Designing a nanobody against a Dabb family protein

The target is a Dabb family protein from Emergencia.

Target sequence: MLIHYVLFKFKPGTAIDEILHCYQRTYLKMEKLLPEVENISFKENCVNRDSNMDVMITIELKSKKGLNDYLNHPLHLQFISATDDSIQNRISFDHE

Starting nanobody, numbered sequentially along the chain: QVQLQESGGGLVQAGGSLRLSCAASGNIDNIITVGWYRQAPGKERELVASILFTGFPKYADSVKGRFTISRDNAKNTVYLQMNSLKPEDTAVYYCAAVDIRYAKGGVYDEGDYAYWGQGTQVTVSS

Modelled complex:
Amino acid sequence: MLIHYVLFKFKPGTAIDEILHCYQRTYLKMEKLLPEVENISFKENCVNRDSNMDVMITIELKSKKGLNDYLNHPLHLQFISATDDSIQNRISFDHE
Amino acid sequence: QVQLQESGGGLVQAGGSLRLSCAASGNIDNIITVGWYRQAPGKERELVASILFTGFPKYADSVKGRFTISRDNAKNTVYLQMNSLKPEDTAVYYCAAVDIRYAKGGVYDEGDYAYWGQGTQVTVSS
Repeated sequence: MLIHYVLFKFKPGTAIDEILHCYQRTYLKMEKLLPEVENISFKENCVNRDSNMDVMITIELKSKKGLNDYLNHPLHLQFISATDDSIQNRISFDHE
Repeated sequence: QVQLQESGGGLVQAGGSLRLSCAASGNIDNIITVGWYRQAPGKERELVASILFTGFPKYADSVKGRFTISRDNAKNTVYLQMNSLKPEDTAVYYCAAVDIRYAKGGVYDEGDYAYWGQGTQVTVSS
């Protein structure tokens, strides 16, 4: 099992609620289409520090192969390219 | 098959407004993105705005703050509200759609748009 974390920081003035709704709907559709996805969760940052990101997304995958299927999925690619103007920073982390 | 039908084009004075419609019919279950492209005479076709199946919009810098893309899922229709129109907005406007089965890239990739309408002319007089 692989755990994939993505953290986003958004540019000032971004309508974060709209982007989060888009994430949730996109990932729900991907979860139905990708059997490698076991679970997806969203957490909003609750501590105001310069080093903190705004949102963390945690994706549980059956295998490392599943990560490639997720990253290259059309829904993922369309979503990332549509929201790129709103993102200040994006980082990721993976572990077994 | 998917059919896209644009409407709402026409002649308008600078500063005016138009609302374009793109009605989708046929086997639309696989459509994940709808975009509006435009092409002025002698220029390359460019993406003006796109909207994901989630309703999330994206705009070209040249139209931000003036154009609004939206969708009505019950009518399978995407709209482009064009305000504060300029002569530079004069073009044929095309509705186009991304099919999840054939897409390989992001919303910027014109080659990922599998279905295209026939276009509607927008002319902005000075």

All structures and effects on binding described here are computer predictions, not measurements.

Q: The starting nanobody is the first reference. What happens with V98T+Y108D, both in CDR3?

A: Predicted binding is improved. Thr98 keeps valine's packing against target Gln78 and adds a hydrogen bond, plausibly because it has a similar shape with a hydroxyl. Asp108 loses tyrosine's contacts with target Ser81 and Asp84 almost entirely. Binder Lys58 trades salt bridges to target Asp84 and Asp85 for a hydrogen bond to the Ser81 backbone. Either swap could be responsible, and both enter the reference.

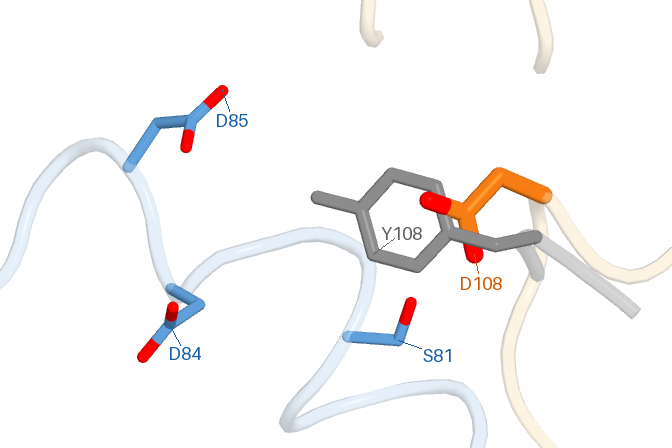
Y108D near target Ser81, Asp84 and Asp85, with the old side chain gray, the new one orange and target residues blue. These views use one predicted model apiece and draw its polar contacts as dashes; the discussion ignores those that don't recur across predictions.

Q: How does L52V+I100Y+G105S fare, with one swap in CDR2 and two in CDR3?

A: Predicted binding is greatly reduced, and the model finds no reliable placement for the nanobody. In the reference, Leu52 rests on target Gln78, Phe79 and Ala82, and Ile100 on His73 and Leu75. The shorter valine may underfill its site, though any of the swaps could be at fault. The reference stays.

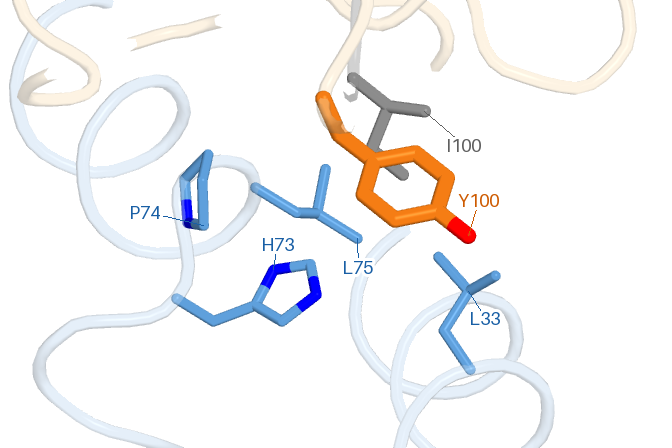
I100Y beside target Leu33, His73, Pro74 and Leu75.

Q: What about D29W+K104W, which puts tryptophans in CDR1 and CDR3?

A: The pair is predicted to impair binding severely and is dropped. Binder Asp29 only grazes target Lys29, and Lys104 only grazes target Leu77. The variant has no trustworthy bound structure, and these faint contacts do not explain the loss.

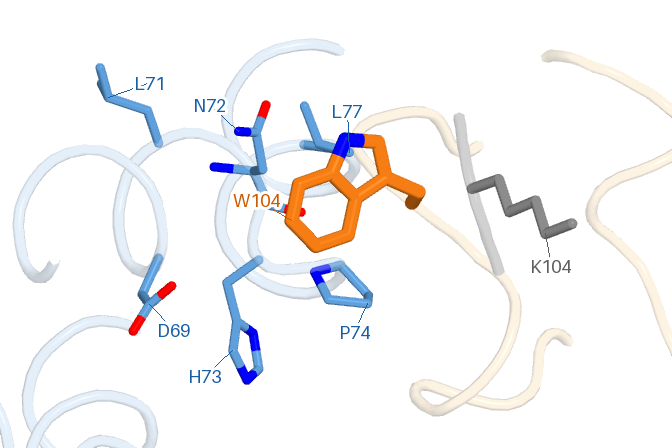
K104W laid onto the earlier design's pose, near target His73, Pro74 and Leu77.

Q: What does T54R+V107F do in CDR2 and CDR3?

A: The modelled interaction gets much weaker, with no dependable docking, so the reference stands. Thr54 lies against target Cys22 and Arg25, where another arginine could bring crowding and charge repulsion. Val107 fits against target Gln78, Ser81 and Ala82, with its backbone hydrogen-bonded to Ser81, and a phenyl ring may be too large there.

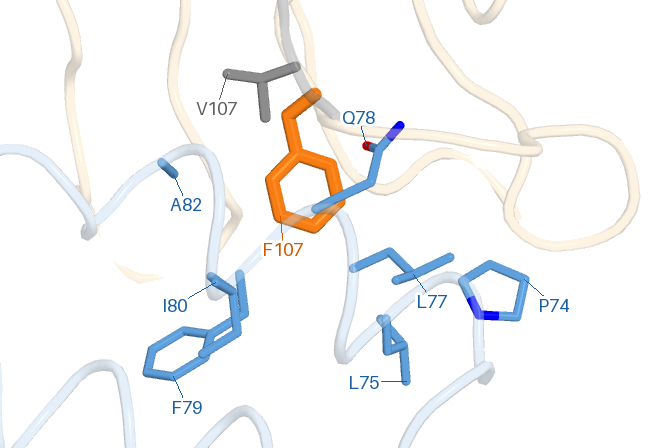
V107F laid onto the earlier design's pose, near target Leu77, Gln78 and Ala82.

Q: How does the model respond to G106V+D112E in CDR3?

A: Predicted binding falls sharply, and neither swap is kept. Val106 presses on target Ser81, which glycine only brushed, and neighboring Val107 loses its backbone hydrogen bond to that serine. Glu112, like the aspartate, hardly reaches target Gln78. Replacing the flexible glycine may distort the loop.

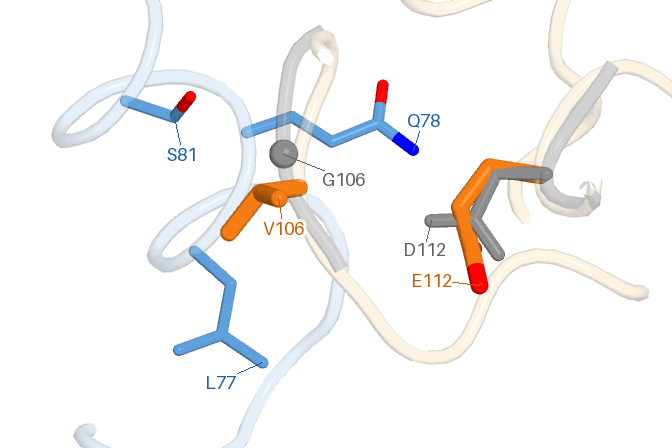
G106V+D112E beside target Leu77, Gln78 and Ser81.

Q: What follows from L52T+T54N, both in CDR2?

A: These swaps are predicted to impair binding heavily and are set aside. Asn54 gains hydrogen bonds to target Thr26 and the Cys22 backbone. Thr52, however, loses leucine's packing on target Gln78 and only skims Phe79 and Ala82. The new polar contacts apparently cannot make up for the lost hydrophobic packing.

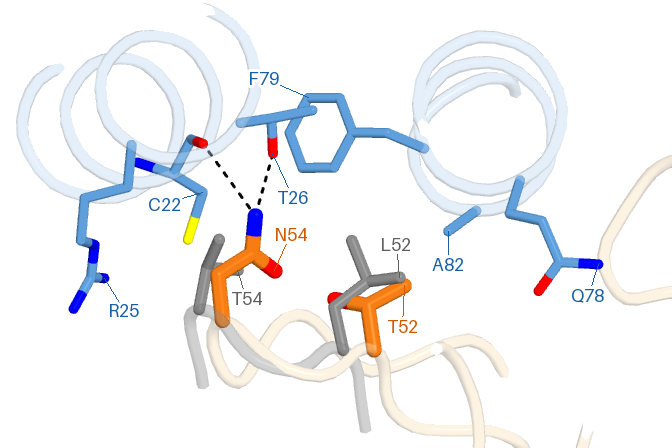
L52T+T54N among target Cys22, Arg25, Thr26, Gln78, Phe79 and Ala82.

Q: And I32R+F53L, in CDR1 and CDR2?

A: Predicted binding is far weaker, and the reference is unchanged. Ile32 normally covers target Pro74, Leu75 and Gln78, while Phe53 lies on target Lys29 and Leu75. A charge and a smaller side chain may both suit this largely nonpolar patch poorly, but the modelled complex is too uncertain to tell.

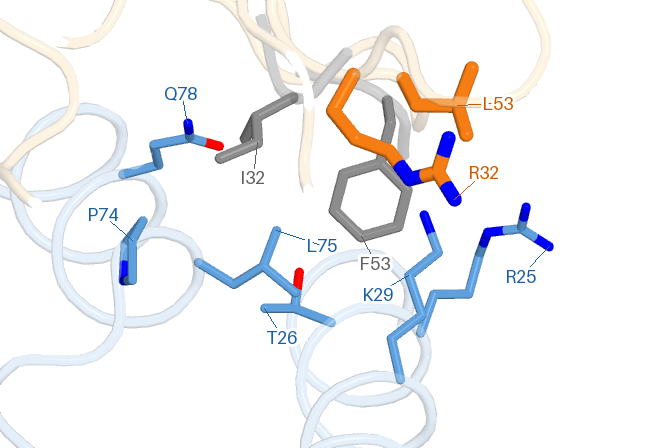
I32R+F53L near target Lys29, Pro74, Leu75 and Gln78.

Q: What comes of L52W+I100Y, in CDR2 and CDR3?

A: The modelled interaction gets stronger. Trp52 keeps leucine's contacts with target Gln78, Phe79 and Ala82, extends to Leu75 and Thr26, and hydrogen-bonds to Thr26. Its large ring with an NH donor seems well suited to bridging these helical surfaces. Tyr100 holds on to target Leu75 and exchanges His73 for Leu33, while binder Thr33 loses a hydrogen bond to Gln78. Since I100Y also appeared in step 2, its effect probably depends on the accompanying swaps. This pair joins the reference.

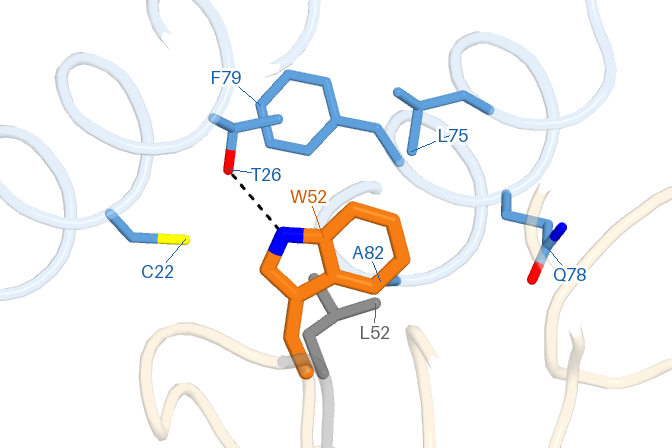
L52W among target Thr26, Leu75, Gln78, Phe79 and Ala82.

Q: Where does W52F+G106E lead, again in CDR2 and CDR3?

A: Predicted binding is greatly reduced, so Trp52 and Gly106 stay. Phe52 retains much of the packing but cannot hydrogen-bond to target Thr26, and both it and Tyr100 lose touch with target Leu75. Glu106 gains a hydrogen bond to target Ser81. An aromatic ring alone may not suffice at 52, although replacing the glycine could also be costly.

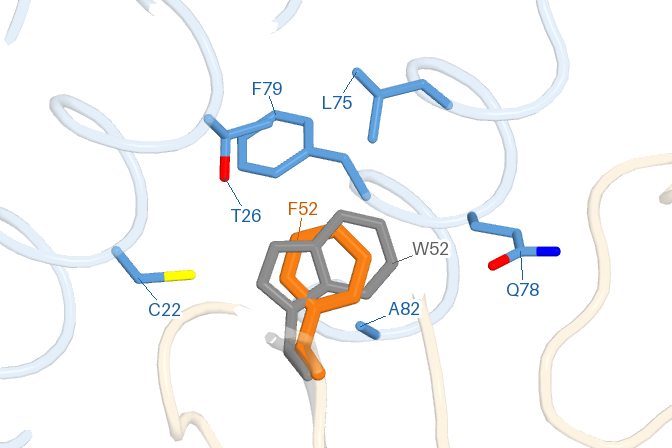
W52F beside target Cys22, Thr26, Leu75 and Phe79.

Q: What is the effect of F56Y+G105F+V107H, spanning CDR2 and CDR3?

A: The combination is predicted to impair binding badly and is discarded. No credible complex emerges. In the reference, Phe56 sits on target Ile19, Cys22 and Thr83, while Gly105 and Val107 lie along the helix bearing target Gln78. Rings at those two CDR3 positions might crowd the helix.

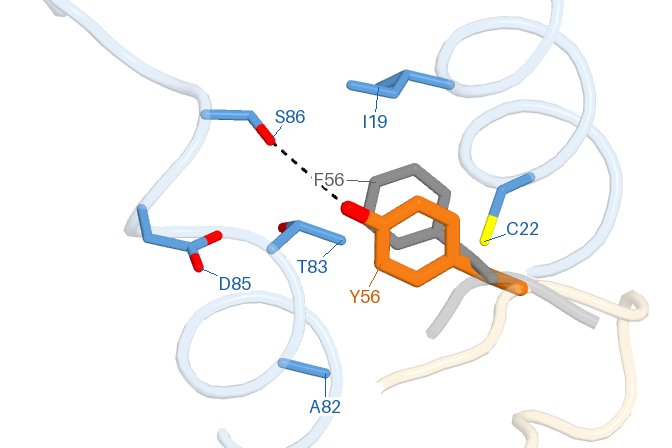
F56Y near target Ile19, Cys22, Thr83 and Ser86.

Q: What about F56Y+Y100W+D112S, in the same two loops?

A: This set is predicted to improve binding and becomes the reference. Tyr56 preserves the phenylalanine's packing, adds target Glu18, and uses its hydroxyl to hydrogen-bond to Ser86. Trp100 covers target His73 as well as Leu33 and Leu75. Position 112 makes no lasting contact before or after. No swap can be credited alone, but the result suggests that the loss in step 10 came from the CDR3 swaps.

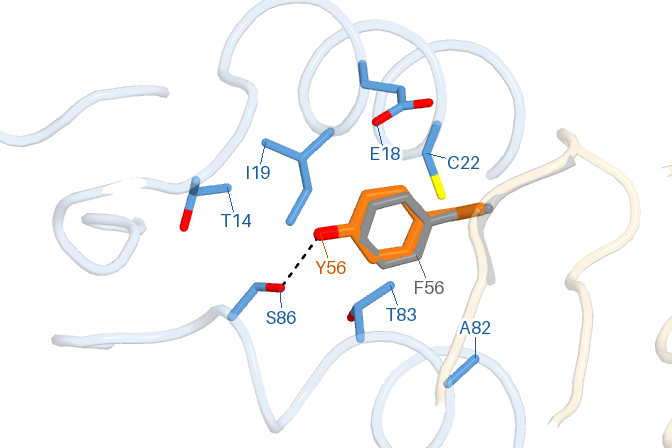
F56Y among target Glu18, Ile19, Cys22, Thr83 and Ser86.

Q: How does F53N+R101Y turn out, in CDR2 and CDR3?

A: The modelled interaction weakens greatly, with no reliable bound arrangement, and the reference holds. Phe53 lies against target Thr26 and Lys29, whereas Arg101 hardly meets target Pro74. Losing the ring is the likelier cause, which would also fit the result with leucine in step 7.

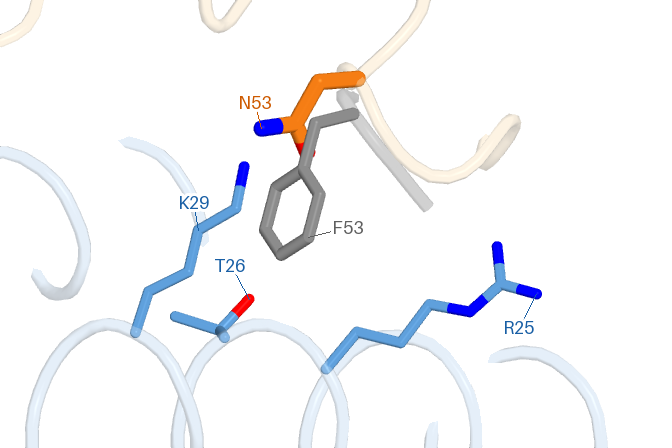
F53N beside target Arg25, Thr26 and Lys29.

Q: What happens when CDR2 takes T54V+Y56D?

A: Predicted binding drops steeply, and the swaps are not kept. The nanobody's position becomes uncertain. Valine removes the hydroxyl from Thr54, next to target Cys22. Aspartate removes the ring that covered target Ile19 and Thr83, and may place a negative charge close to Glu18.

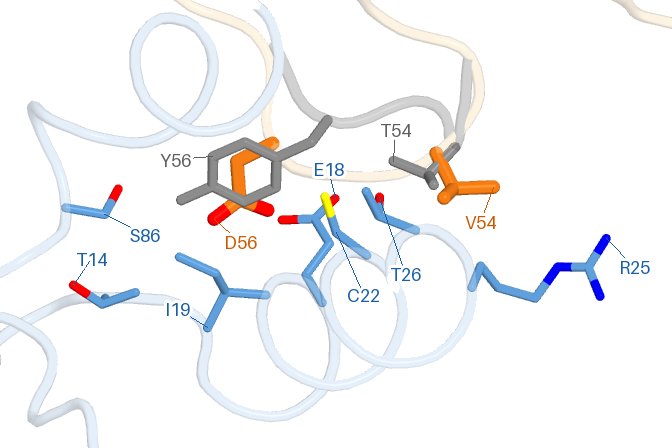
T54V+Y56D laid onto the earlier design's pose, near target Glu18, Ile19, Cys22 and Ser86.

Q: What does the model make of I32L+W52A, in CDR1 and CDR2?

A: Predicted binding is much reduced, and the reference remains. The variant has no convincing docked structure. Leucine is a modest change from Ile32, which now touches target Lys29 and Leu75. Alanine removes the whole Trp52 ring and probably leaves a gap between target Thr26 and Phe79.

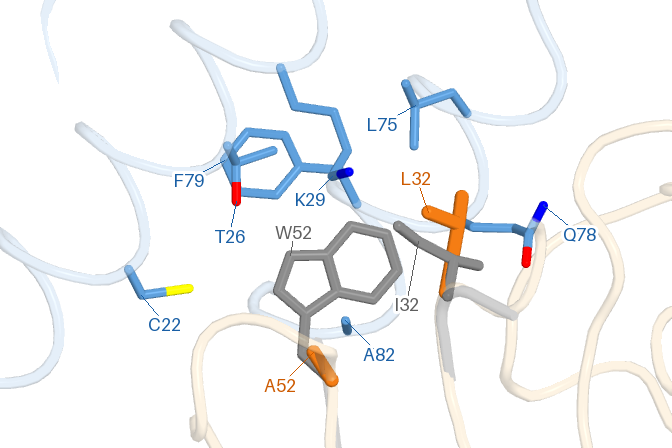
I32L+W52A laid onto the earlier design's pose, near target Thr26, Lys29, Leu75 and Phe79.

Q: How does T54R+Y56V fare in CDR2?

A: The pair is predicted to impair binding strongly and is left behind. Arg54 only brushes target Glu18 and Cys22. Val56 touches target Ile19, Cys22 and Ala82 but loses Glu18, Thr83 and the hydrogen bond to Ser86. Trp52 also loses its hydrogen bond to target Thr26 and its packing on Leu75 and Gln78, suggesting that the loop's residues position one another.

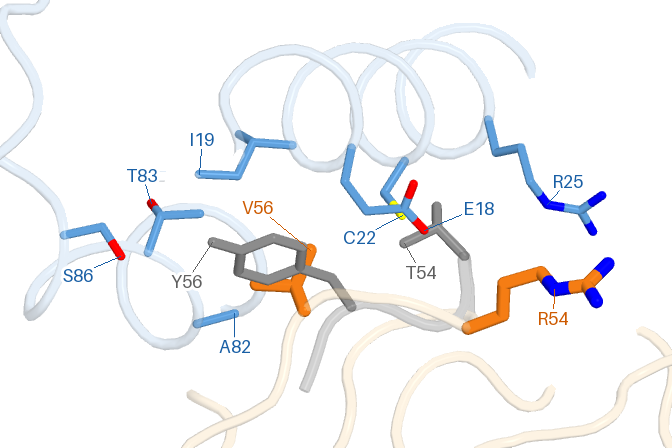
T54R+Y56V near target Glu18, Ile19, Cys22 and Ala82.

Q: What results from Y56F+G106L, in CDR2 and CDR3?

A: The modelled interaction gets far weaker, so neither swap carries forward. Phe56 gives up target Glu18 and the hydrogen bond to Ser86. Leu106 adds packing on target Leu77 and Ser81, but binder Asp99 loses its backbone hydrogen bond to target Gln78. A side chain at 106 may again be disturbing CDR3.

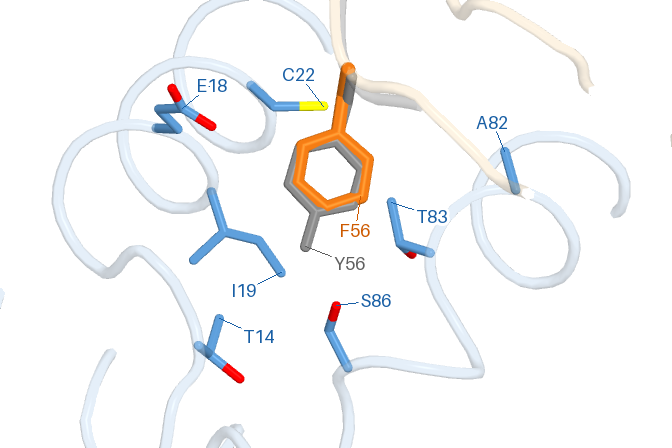
Y56F beside target Glu18, Ile19, Cys22, Thr83 and Ser86.

Q: And serines in both loops, with T54S+G106S?

A: Predicted binding is sharply reduced, and the reference is retained. Ser54 still touches target Cys22 and adds Arg25, while Ser106 only skims target Ser81. Binder Asp99 again loses its backbone bond to target Gln78. These modest shifts do not fully explain so large a drop, though they fit a preference for glycine at 106.

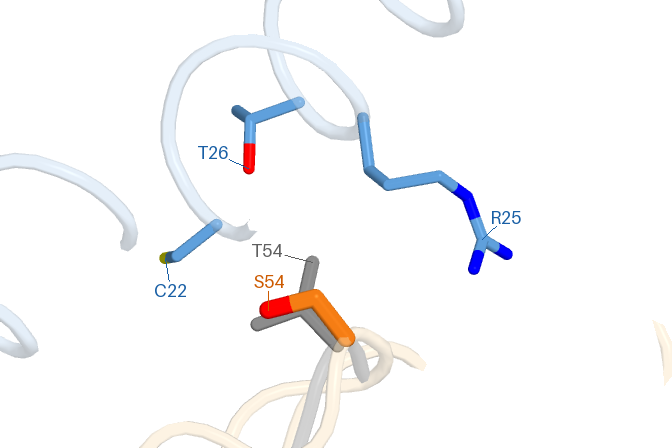
T54S beside target Cys22, Arg25 and Thr26.

Q: What does W52L+Y56F do, restoring two original CDR2 residues?

A: It is predicted to impair binding greatly and is not adopted. Leu52 loses target Thr26 and Leu75, and Phe56 loses Glu18 and Ser86, so the hydrogen bonds from both rings disappear. Binder Lys58 also loses a salt bridge to target Asp84, which it had regained, and Asp99 its backbone bond to Gln78. With CDR3 unchanged in sequence, this shows that Trp52 and Tyr56 matter to the prediction as a pair, without separating their shares.

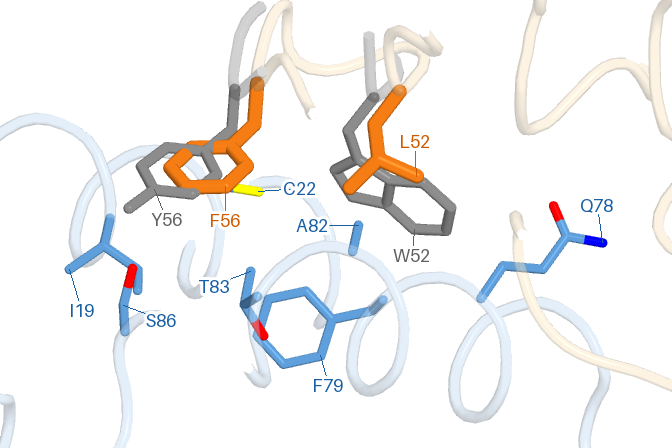
W52L+Y56F near target Ile19, Cys22, Gln78, Phe79, Thr83 and Ser86.

The best design is the reference from step 11, carrying L52W+F56Y+V98T+I100W+Y108D+D112S. Its complex is modelled with confidence, and its predicted binding is far better than that of the starting nanobody.

Final sequence: QVQLQESGGGLVQAGGSLRLSCAASGNIDNIITVGWYRQAPGKERELVASIWFTGYPKYADSVKGRFTISRDNAKNTVYLQMNSLKPEDTAVYYCAATDWRYAKGGVDDEGSYAYWGQGTQVTVSS

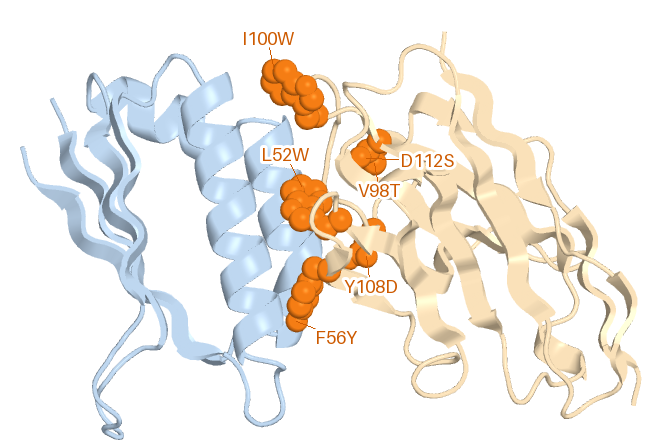
The whole final complex, with the target pale blue, the binder pale orange and side chains that differ from the start as orange spheres.

Against this mostly helical site, the predictions favor large aromatic side chains, especially ones that also reach a hydrogen-bond partner. In CDR2, Trp52 spans target Thr26, Leu75 and Phe79 while bonding to Thr26, and Tyr56 covers target Ile19, Cys22 and Thr83 while bonding to Ser86. They are supported by the ring of Phe53 on target Lys29, compact Thr54 on Cys22, and positive Lys58 beside Asp84. Nonpolar Ile32 in CDR1 and Trp100 in CDR3 both cover target Leu75.

Along target Gln78 and Ser81, the predictions favor small residues: Thr98 for its hydrogen bond, glycines at 105 and 106, and Val107 for its close fit and backbone bond. They argue against shrinking the rings at 52, 53 and 56, replacing Thr54, putting arginine at 32, or adding bulk from 105 to 107, even where a swap gains a contact. Because every step combines swaps, these preferences at single positions remain inferences.